# Reading a nanobody interface on a bacterial DUF302 protein

The surface this nanobody covers is mostly helix, with a neighboring strand at its edge, and it mixes charged and hydrophobic side chains. It belongs to a bacterial DUF302 domain-containing protein. Every structure here, and every gain, loss or tie, is a computed estimate rather than a measurement.

Target sequence: MRYGRTITLDGPFEHVQRDVRQALADQGFGVLTEIDVQATLKAKLDQDIEPYLILGACNPPLAHRALGVDRSVGLLLPCNVVVRGDGDRVIVEVIDPDTMVTLTGLDAMAPVAEEAGRRLDAALGSLVGPRHGAREK

Starting nanobody: QVQLVESGGGLVQSGDSLRLSCTASGRTFGIKYRGWYRQAPGKRRELVADISTKGYPLYADSVKGRFTISRDNTKDTVYLQMNSLKPEDTAVYYCNALDRRNFRNYWGKGTQVTVSS

Predicted complex (target, then binder):
Amino acid sequence: MRYGRTITLDGPFEHVQRDVRQALADQGFGVLTEIDVQATLKAKLDQDIEPYLILGACNPPLAHRALGVDRSVGLLLPCNVVVRGDGDRVIVEVIDPDTMVTLTGLDAMAPVAEEAGRRLDAALGSLVGPRHGAREK
Amino acid sequence: QVQLVESGGGLVQSGDSLRLSCTASGRTFGIKYRGWYRQAPGKRRELVADISTKGYPLYADSVKGRFTISRDNTKDTVYLQMNSLKPEDTAVYYCNALDRRNFRNYWGKGTQVTVSS
């Protein structure tokens, strides 16, 4: 998949989604919106799917810089993070912020996209796991 | 696997400069970001600076304008030049690398930086 990044984690869905929110917060991303897709499809279509959560993650300084480059970039914001069940595992997926560069065609968007990507990659890295010599929390 | 070895820490006075080095060895294929975190006693570990393979640096707000990260690809080495040091910069500094293929972090053992008044 070329528009996002994916990791697979062990653990109960509710624990993983809380850990995802904390990992995003540690990188300066607050969750401004969320969609419970499982509940919505059950309510609207009586269709059963796996737990499927879309989180709209926003780092306000980065969003402010992106809007300063192109006011229309709000069509691509906030950074979507998907948390979805897969049997005994949980899949976490994050939008590739380089899509802001490719879809706008604006090179000036690249520094913002690079910082967003770095911070989101760090968030995913904090969830995956093995560590050398340092403690967190 | 990637091994990271830091050097260059020490005790300095406020206003002094210090340069940290971090050399990587082993399989560096897939490493997207190299950088530095720090941890002061009783505080959470925080990003200080990193640099991507494309050369984009990222700095914590508290060090912007004072610290500069750079890399020498011929030596697999990343440097952190720390100017105008303050007592608040006192911490253990950890070299870090992130593999973007599997999101695995690699850490050095840390080097102490102490800035006295």

Numbering runs sequentially along each chain, without an antibody scheme. Each variant is built on and compared with the baseline, the best design so far.

## K54N+N102D+N105Q

The binder's Lys54 (CDR2) grazes target Glu114, while in CDR3, Asn102 brushes target Val128 and Asn105 hydrogen-bonds to the backbone of target Gly125. What follows from changing all three?

Prediction: The variant is predicted to bind more weakly. It has no reliable pose, so the responsible change is unknown.

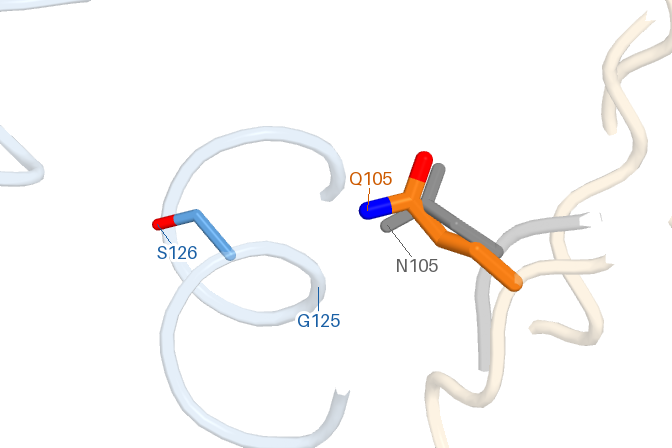
N105Q beside target Gly125 and Ser126, with the old side chain gray, the new one orange and target residues blue. Each close-up shows one of several predicted models, with close polar atoms joined by dashes; the text follows the consensus of the predictions, so the two can differ.

## R100T+N102T

In CDR3, Arg100 forms a salt bridge with target Asp121 but also lies against the like-charged target Arg5. Asn102 brushes target Val128. How do two threonines fare?

Prediction: They are predicted to improve binding and enter the baseline. Thr100 rests against Asp121, and Thr102 still only brushes Val128. Relief of repulsion may outweigh the lost salt bridge, although binder Lys32 now sits near Arg5.

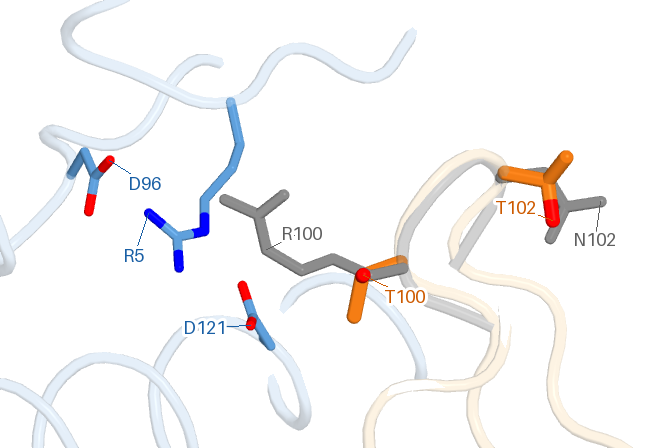
R100T+N102T with target Arg5, Asp96 and Asp121.

## D50E+S52N

In CDR2, Asp50 forms a salt bridge with target Arg118, and Ser52 grazes target Glu114 in this baseline. What do longer side chains do?

Prediction: Computed binding is about the same, and the baseline stays. Glu50 touches Arg118 without the salt bridge, while Asn52 hydrogen-bonds to Glu114. The loss and gain may cancel.

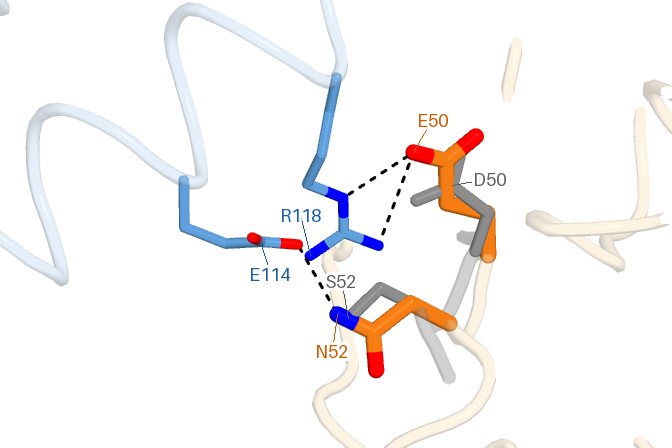
D50E+S52N with target Glu114 and Arg118.

## F29S+L58A+F103Y

Phe29 (CDR1) has no lasting target contact, and Leu58 (CDR2) lies against target Glu115, Arg118 and Arg119. Phe103 (CDR3) covers target Arg5, Ile7, Asp121 and Leu124. How does this trio compare?

Prediction: It comes out ahead in the prediction, and all three changes carry forward. Ser29 makes no steady contact, and Ala58 keeps only Arg118. Tyr103 leaves Arg5, adds Gly125 and Val128, and hydrogen-bonds to Asp121. Its hydroxyl plausibly helps, but no change is isolated.

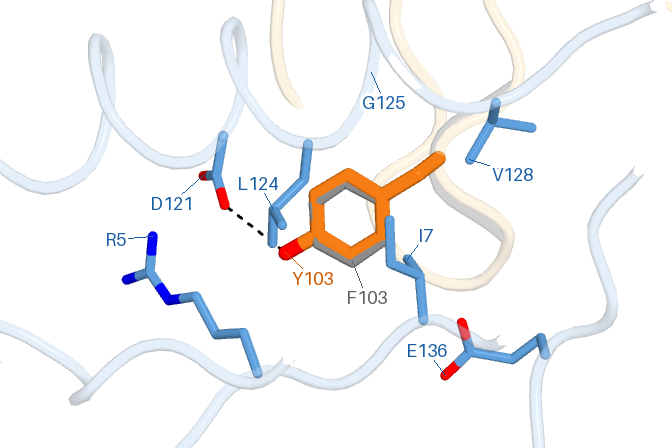
F103Y with target Arg5, Ile7, Asp121, Leu124, Gly125 and Val128.

## Y33T+T102S

Tyr33 (CDR1) lies against target Arg118 and Asp121, hydrogen-bonding to the latter. Thr102 now touches target Glu136. What happens when both shrink?

Prediction: The pair is predicted to bind much more weakly. Thr33 reaches only Arg118, and Ser102 just brushes Val128. Binder Ala58 loses Arg118, although Asp50 gains a salt bridge with target Arg119 and Lys32 leaves Arg5. Threonine is probably too short to replace tyrosine's bond to Asp121.

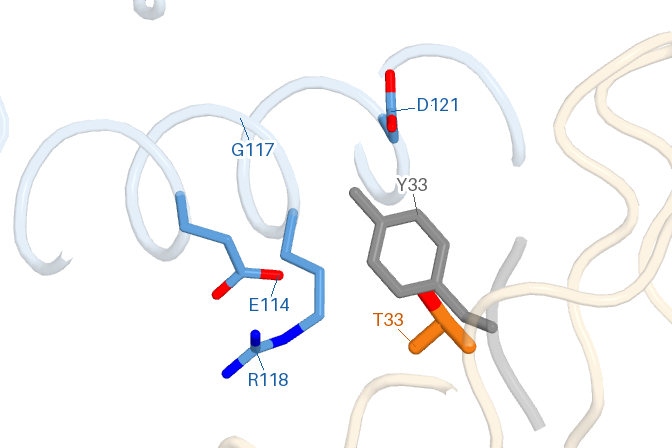
Y33T with target Glu114, Gly117, Arg118 and Asp121.

## S52W+R101H

Ser52 has only glancing contact with target Glu114 and Arg118, as does Arg101 (CDR3) with target Glu136. What do two rings do here?

Prediction: The variant falls far behind in the prediction, with no dependable placement. Tryptophan may crowd the helix, though His101 could also contribute.

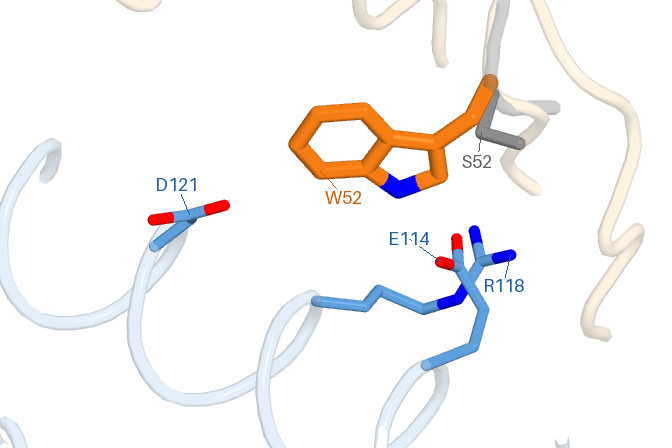
S52W laid onto the baseline pose, with target Glu114, Arg118 and Asp121.

## Y103F+N105Q

Tyr103 covers target Ile7, Leu124, Gly125 and Val128 and hydrogen-bonds to Asp121, while Asn105 bonds to the Gly125 backbone. What comes of these conservative changes?

Prediction: Together they are computed to be strongly unfavorable. Phe103 keeps the ring's contacts and adds Arg5, and Gln105 still touches Gly125, but both hydrogen bonds vanish. Their loss is the likely cause, in unknown shares.

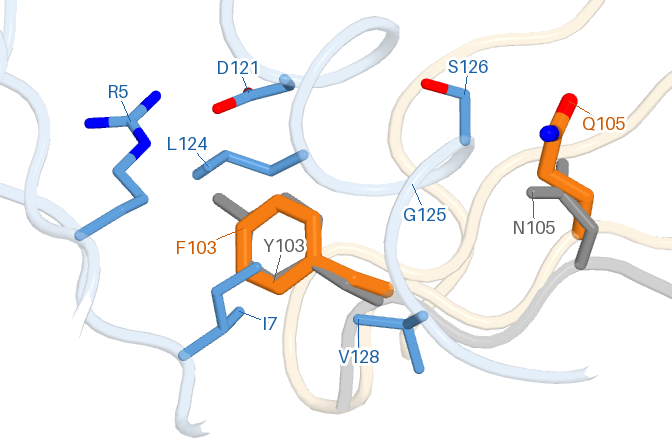
Y103F+N105Q with target Arg5, Ile7, Asp121, Leu124, Gly125 and Val128.

## L98D+Y103R

Leu98 (CDR3) rests against target Asp121, which Tyr103 also contacts while covering Ile7, Leu124 and Val128. How do charges fare at these positions?

Prediction: The variant is predicted to bind far worse and has no trustworthy pose. Asp98 may repel Asp121, and arginine probably suits the hydrophobic patch poorly.

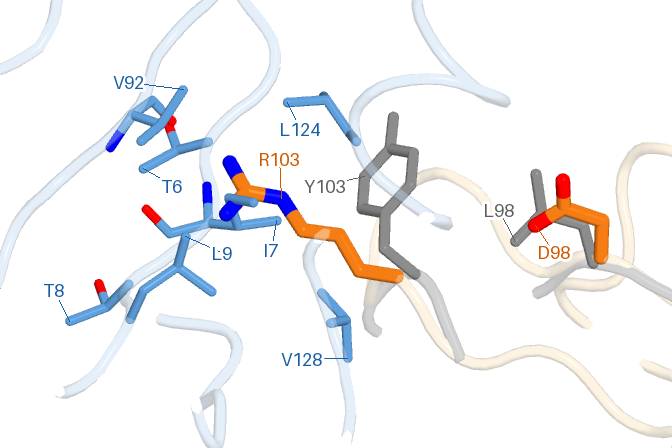
L98D+Y103R laid onto the baseline pose, with target Ile7, Leu124 and Val128.

## S52F+P57Y+R101H

All three original residues make only light contact: Ser52 with target Glu114 and Arg118, Pro57 (CDR2) with Arg118, and Arg101 with Glu136. What is the effect of aromatic replacements?

Prediction: They are predicted to impair binding severely, and the pose is uncertain. Crowding at position 52 would fit both this and the tryptophan result, but both variants also contain His101.

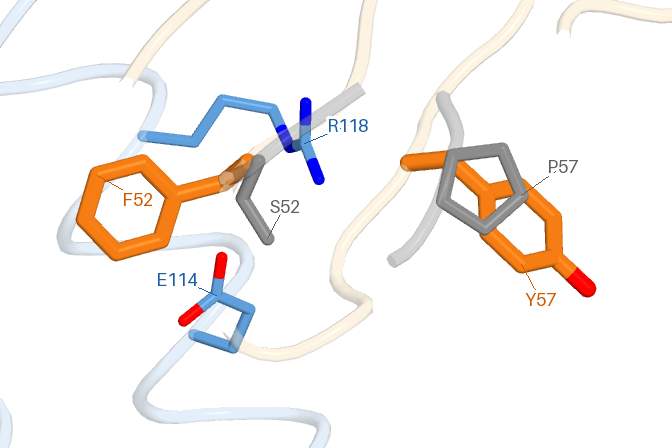
S52F and P57Y laid onto the baseline pose, with target Glu114 and Arg118.

## Y33F+P57Y+R101Y

Tyr33 contacts target Arg118 and hydrogen-bonds to Asp121, while Pro57 grazes Arg118 and Arg101 grazes Glu136. Where does this combination land?

Prediction: It comes out far behind in the prediction, without a settled pose. Phenylalanine lacks the hydroxyl that bonds to Asp121, a possible cause that cannot be separated from the two new tyrosines.

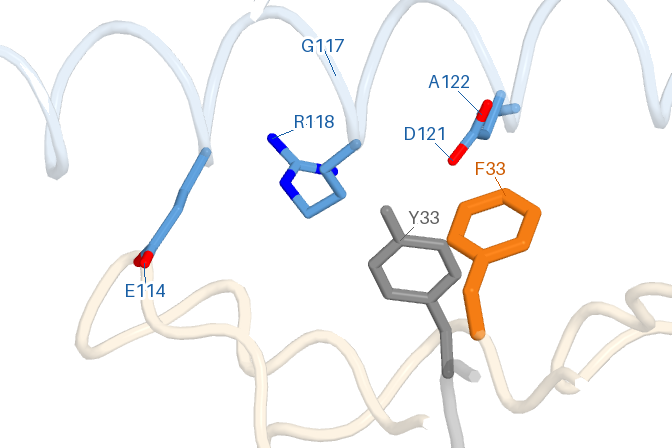
Y33F with target Glu114, Arg118, Asp121 and Ala122.

## Y56R+Y103I+N105P

Tyr56 (CDR2) lies against target Glu114, and its backbone hydrogen-bonds to Arg118. Tyr103 and Asn105 bond to target Asp121 and Gly125, respectively. What if all three are replaced?

Prediction: Much weaker binding is predicted, with no reliable arrangement. Neither isoleucine nor proline can supply the original side-chain hydrogen bonds, which may explain it. The effect of Arg56 is unclear.

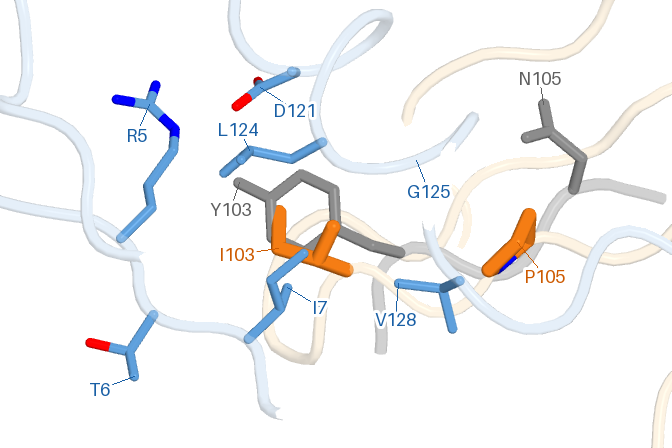
Y103I and N105P with target Ile7, Asp121, Leu124, Gly125 and Val128.

## I51V+Y56E

Ile51 (CDR2) only skims target Arg118, while Tyr56 contacts Glu114 and bonds to Arg118 through its backbone. How do valine and glutamate compare?

Prediction: The variant is predicted to bind worse. Val51 still skims Arg118 and the backbone bond survives, but Glu56 puts a negative charge near Glu114. Repulsion in place of ring contact is the likely cost.

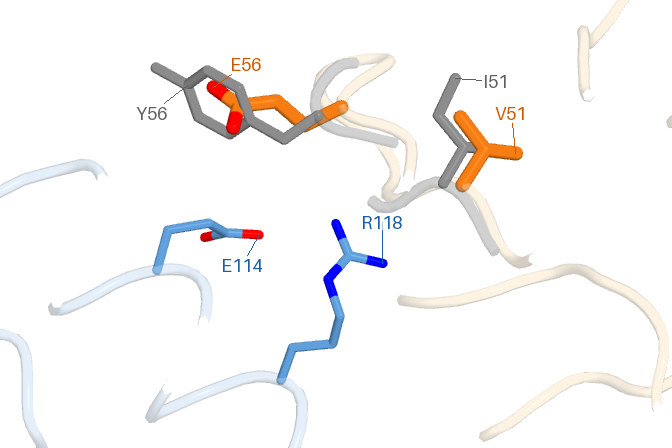
I51V+Y56E with target Glu114 and Arg118.

## Y33D+R101P

Tyr33 spans target Arg118 and Asp121, hydrogen-bonding to Asp121, and Arg101 skims Glu136. What do aspartate and proline bring?

Prediction: This pair is computed to be highly unfavorable, and no dependable pose emerges. Asp33 removes the ring and may repel Asp121, while proline could distort CDR3.

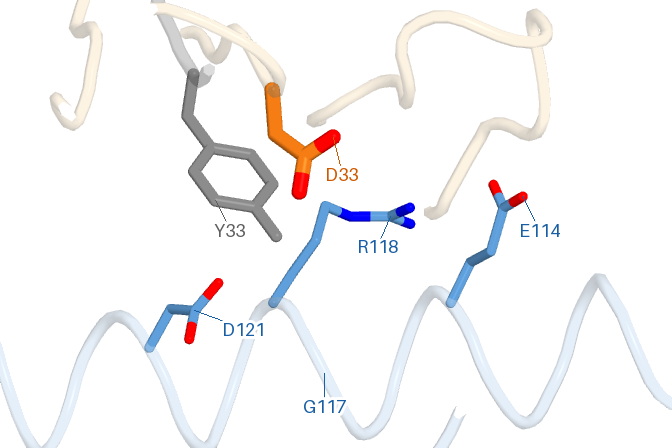
Y33D with target Glu114, Gly117, Arg118 and Asp121.

## Y33P+P57L+Y103I

Tyr33 and Tyr103 both hydrogen-bond to target Asp121, and Pro57 grazes Arg118. How does a nonpolar set perform?

Prediction: Binding is predicted to be far weaker, and the placement is unresolved. Removing both tyrosines probably deprives Asp121 of important partners. Leu57 cannot be judged separately.

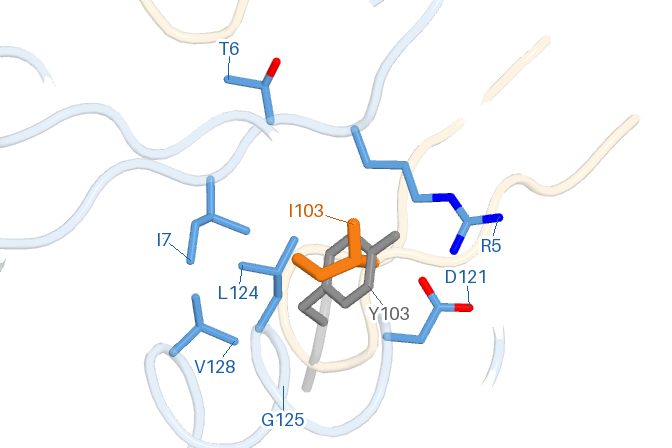
Y103I with target Ile7, Asp121, Leu124, Gly125 and Val128.

## P57I

Pro57 makes only marginal contact with target Arg118. What does isoleucine do as a single change?

Prediction: The variant is predicted to bind more tightly and becomes the baseline. Ile57 has no steady target contact, and binder Tyr56 loses its backbone bond to Arg118, so the contacts do not explain the gain.

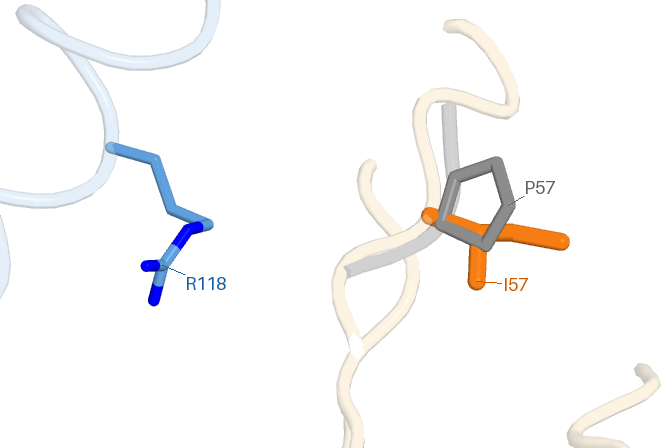
P57I with target Arg118.

## What this target wants from a binder

The best design carries F29S+P57I+L58A+R100T+N102T+F103Y. It is predicted to bind far better than the starting nanobody, with a confidently modelled interface.

Final nanobody: QVQLVESGGGLVQSGDSLRLSCTASGRTSGIKYRGWYRQAPGKRRELVADISTKGYIAYADSVKGRFTISRDNTKDTVYLQMNSLKPEDTAVYYCNALDTRTYRNYWGKGTQVTVSS

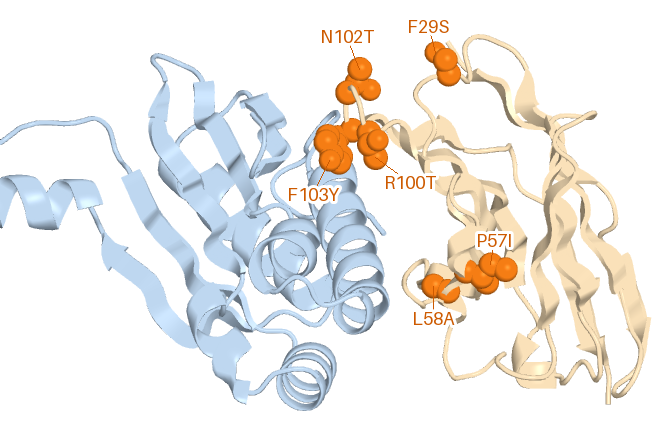
The final complex, with the target pale blue, the binder pale orange and side chains that differ from the start as orange spheres.

The predictions favor a binder centered on target Asp121 and Arg118. Tyrosines at binder positions 33 and 103 each offer Asp121 a hydrogen bond, while their rings cover Arg118 and the Ile7–Leu124 patch, respectively. Leu98 and Thr100 rest against Asp121, and Asn105 reaches the Gly125 backbone. Binder Asp50 forms a salt bridge with Arg118, as do Lys32 with Asp121 and framework Arg44 with target Asp26. In CDR2, the favored design has a small residue at 52, tyrosine at 56 against Glu114, isoleucine at 57 and alanine at 58.

The predictions argue against replacing Tyr33, Tyr103 or Asn105, putting bulky rings at 52, or placing acids near target Glu114 or Asp121. A neutral residue at 100, beside target Arg5, also appears preferable to arginine. Only P57I is tested alone, so the other preferences are inferences from combined changes.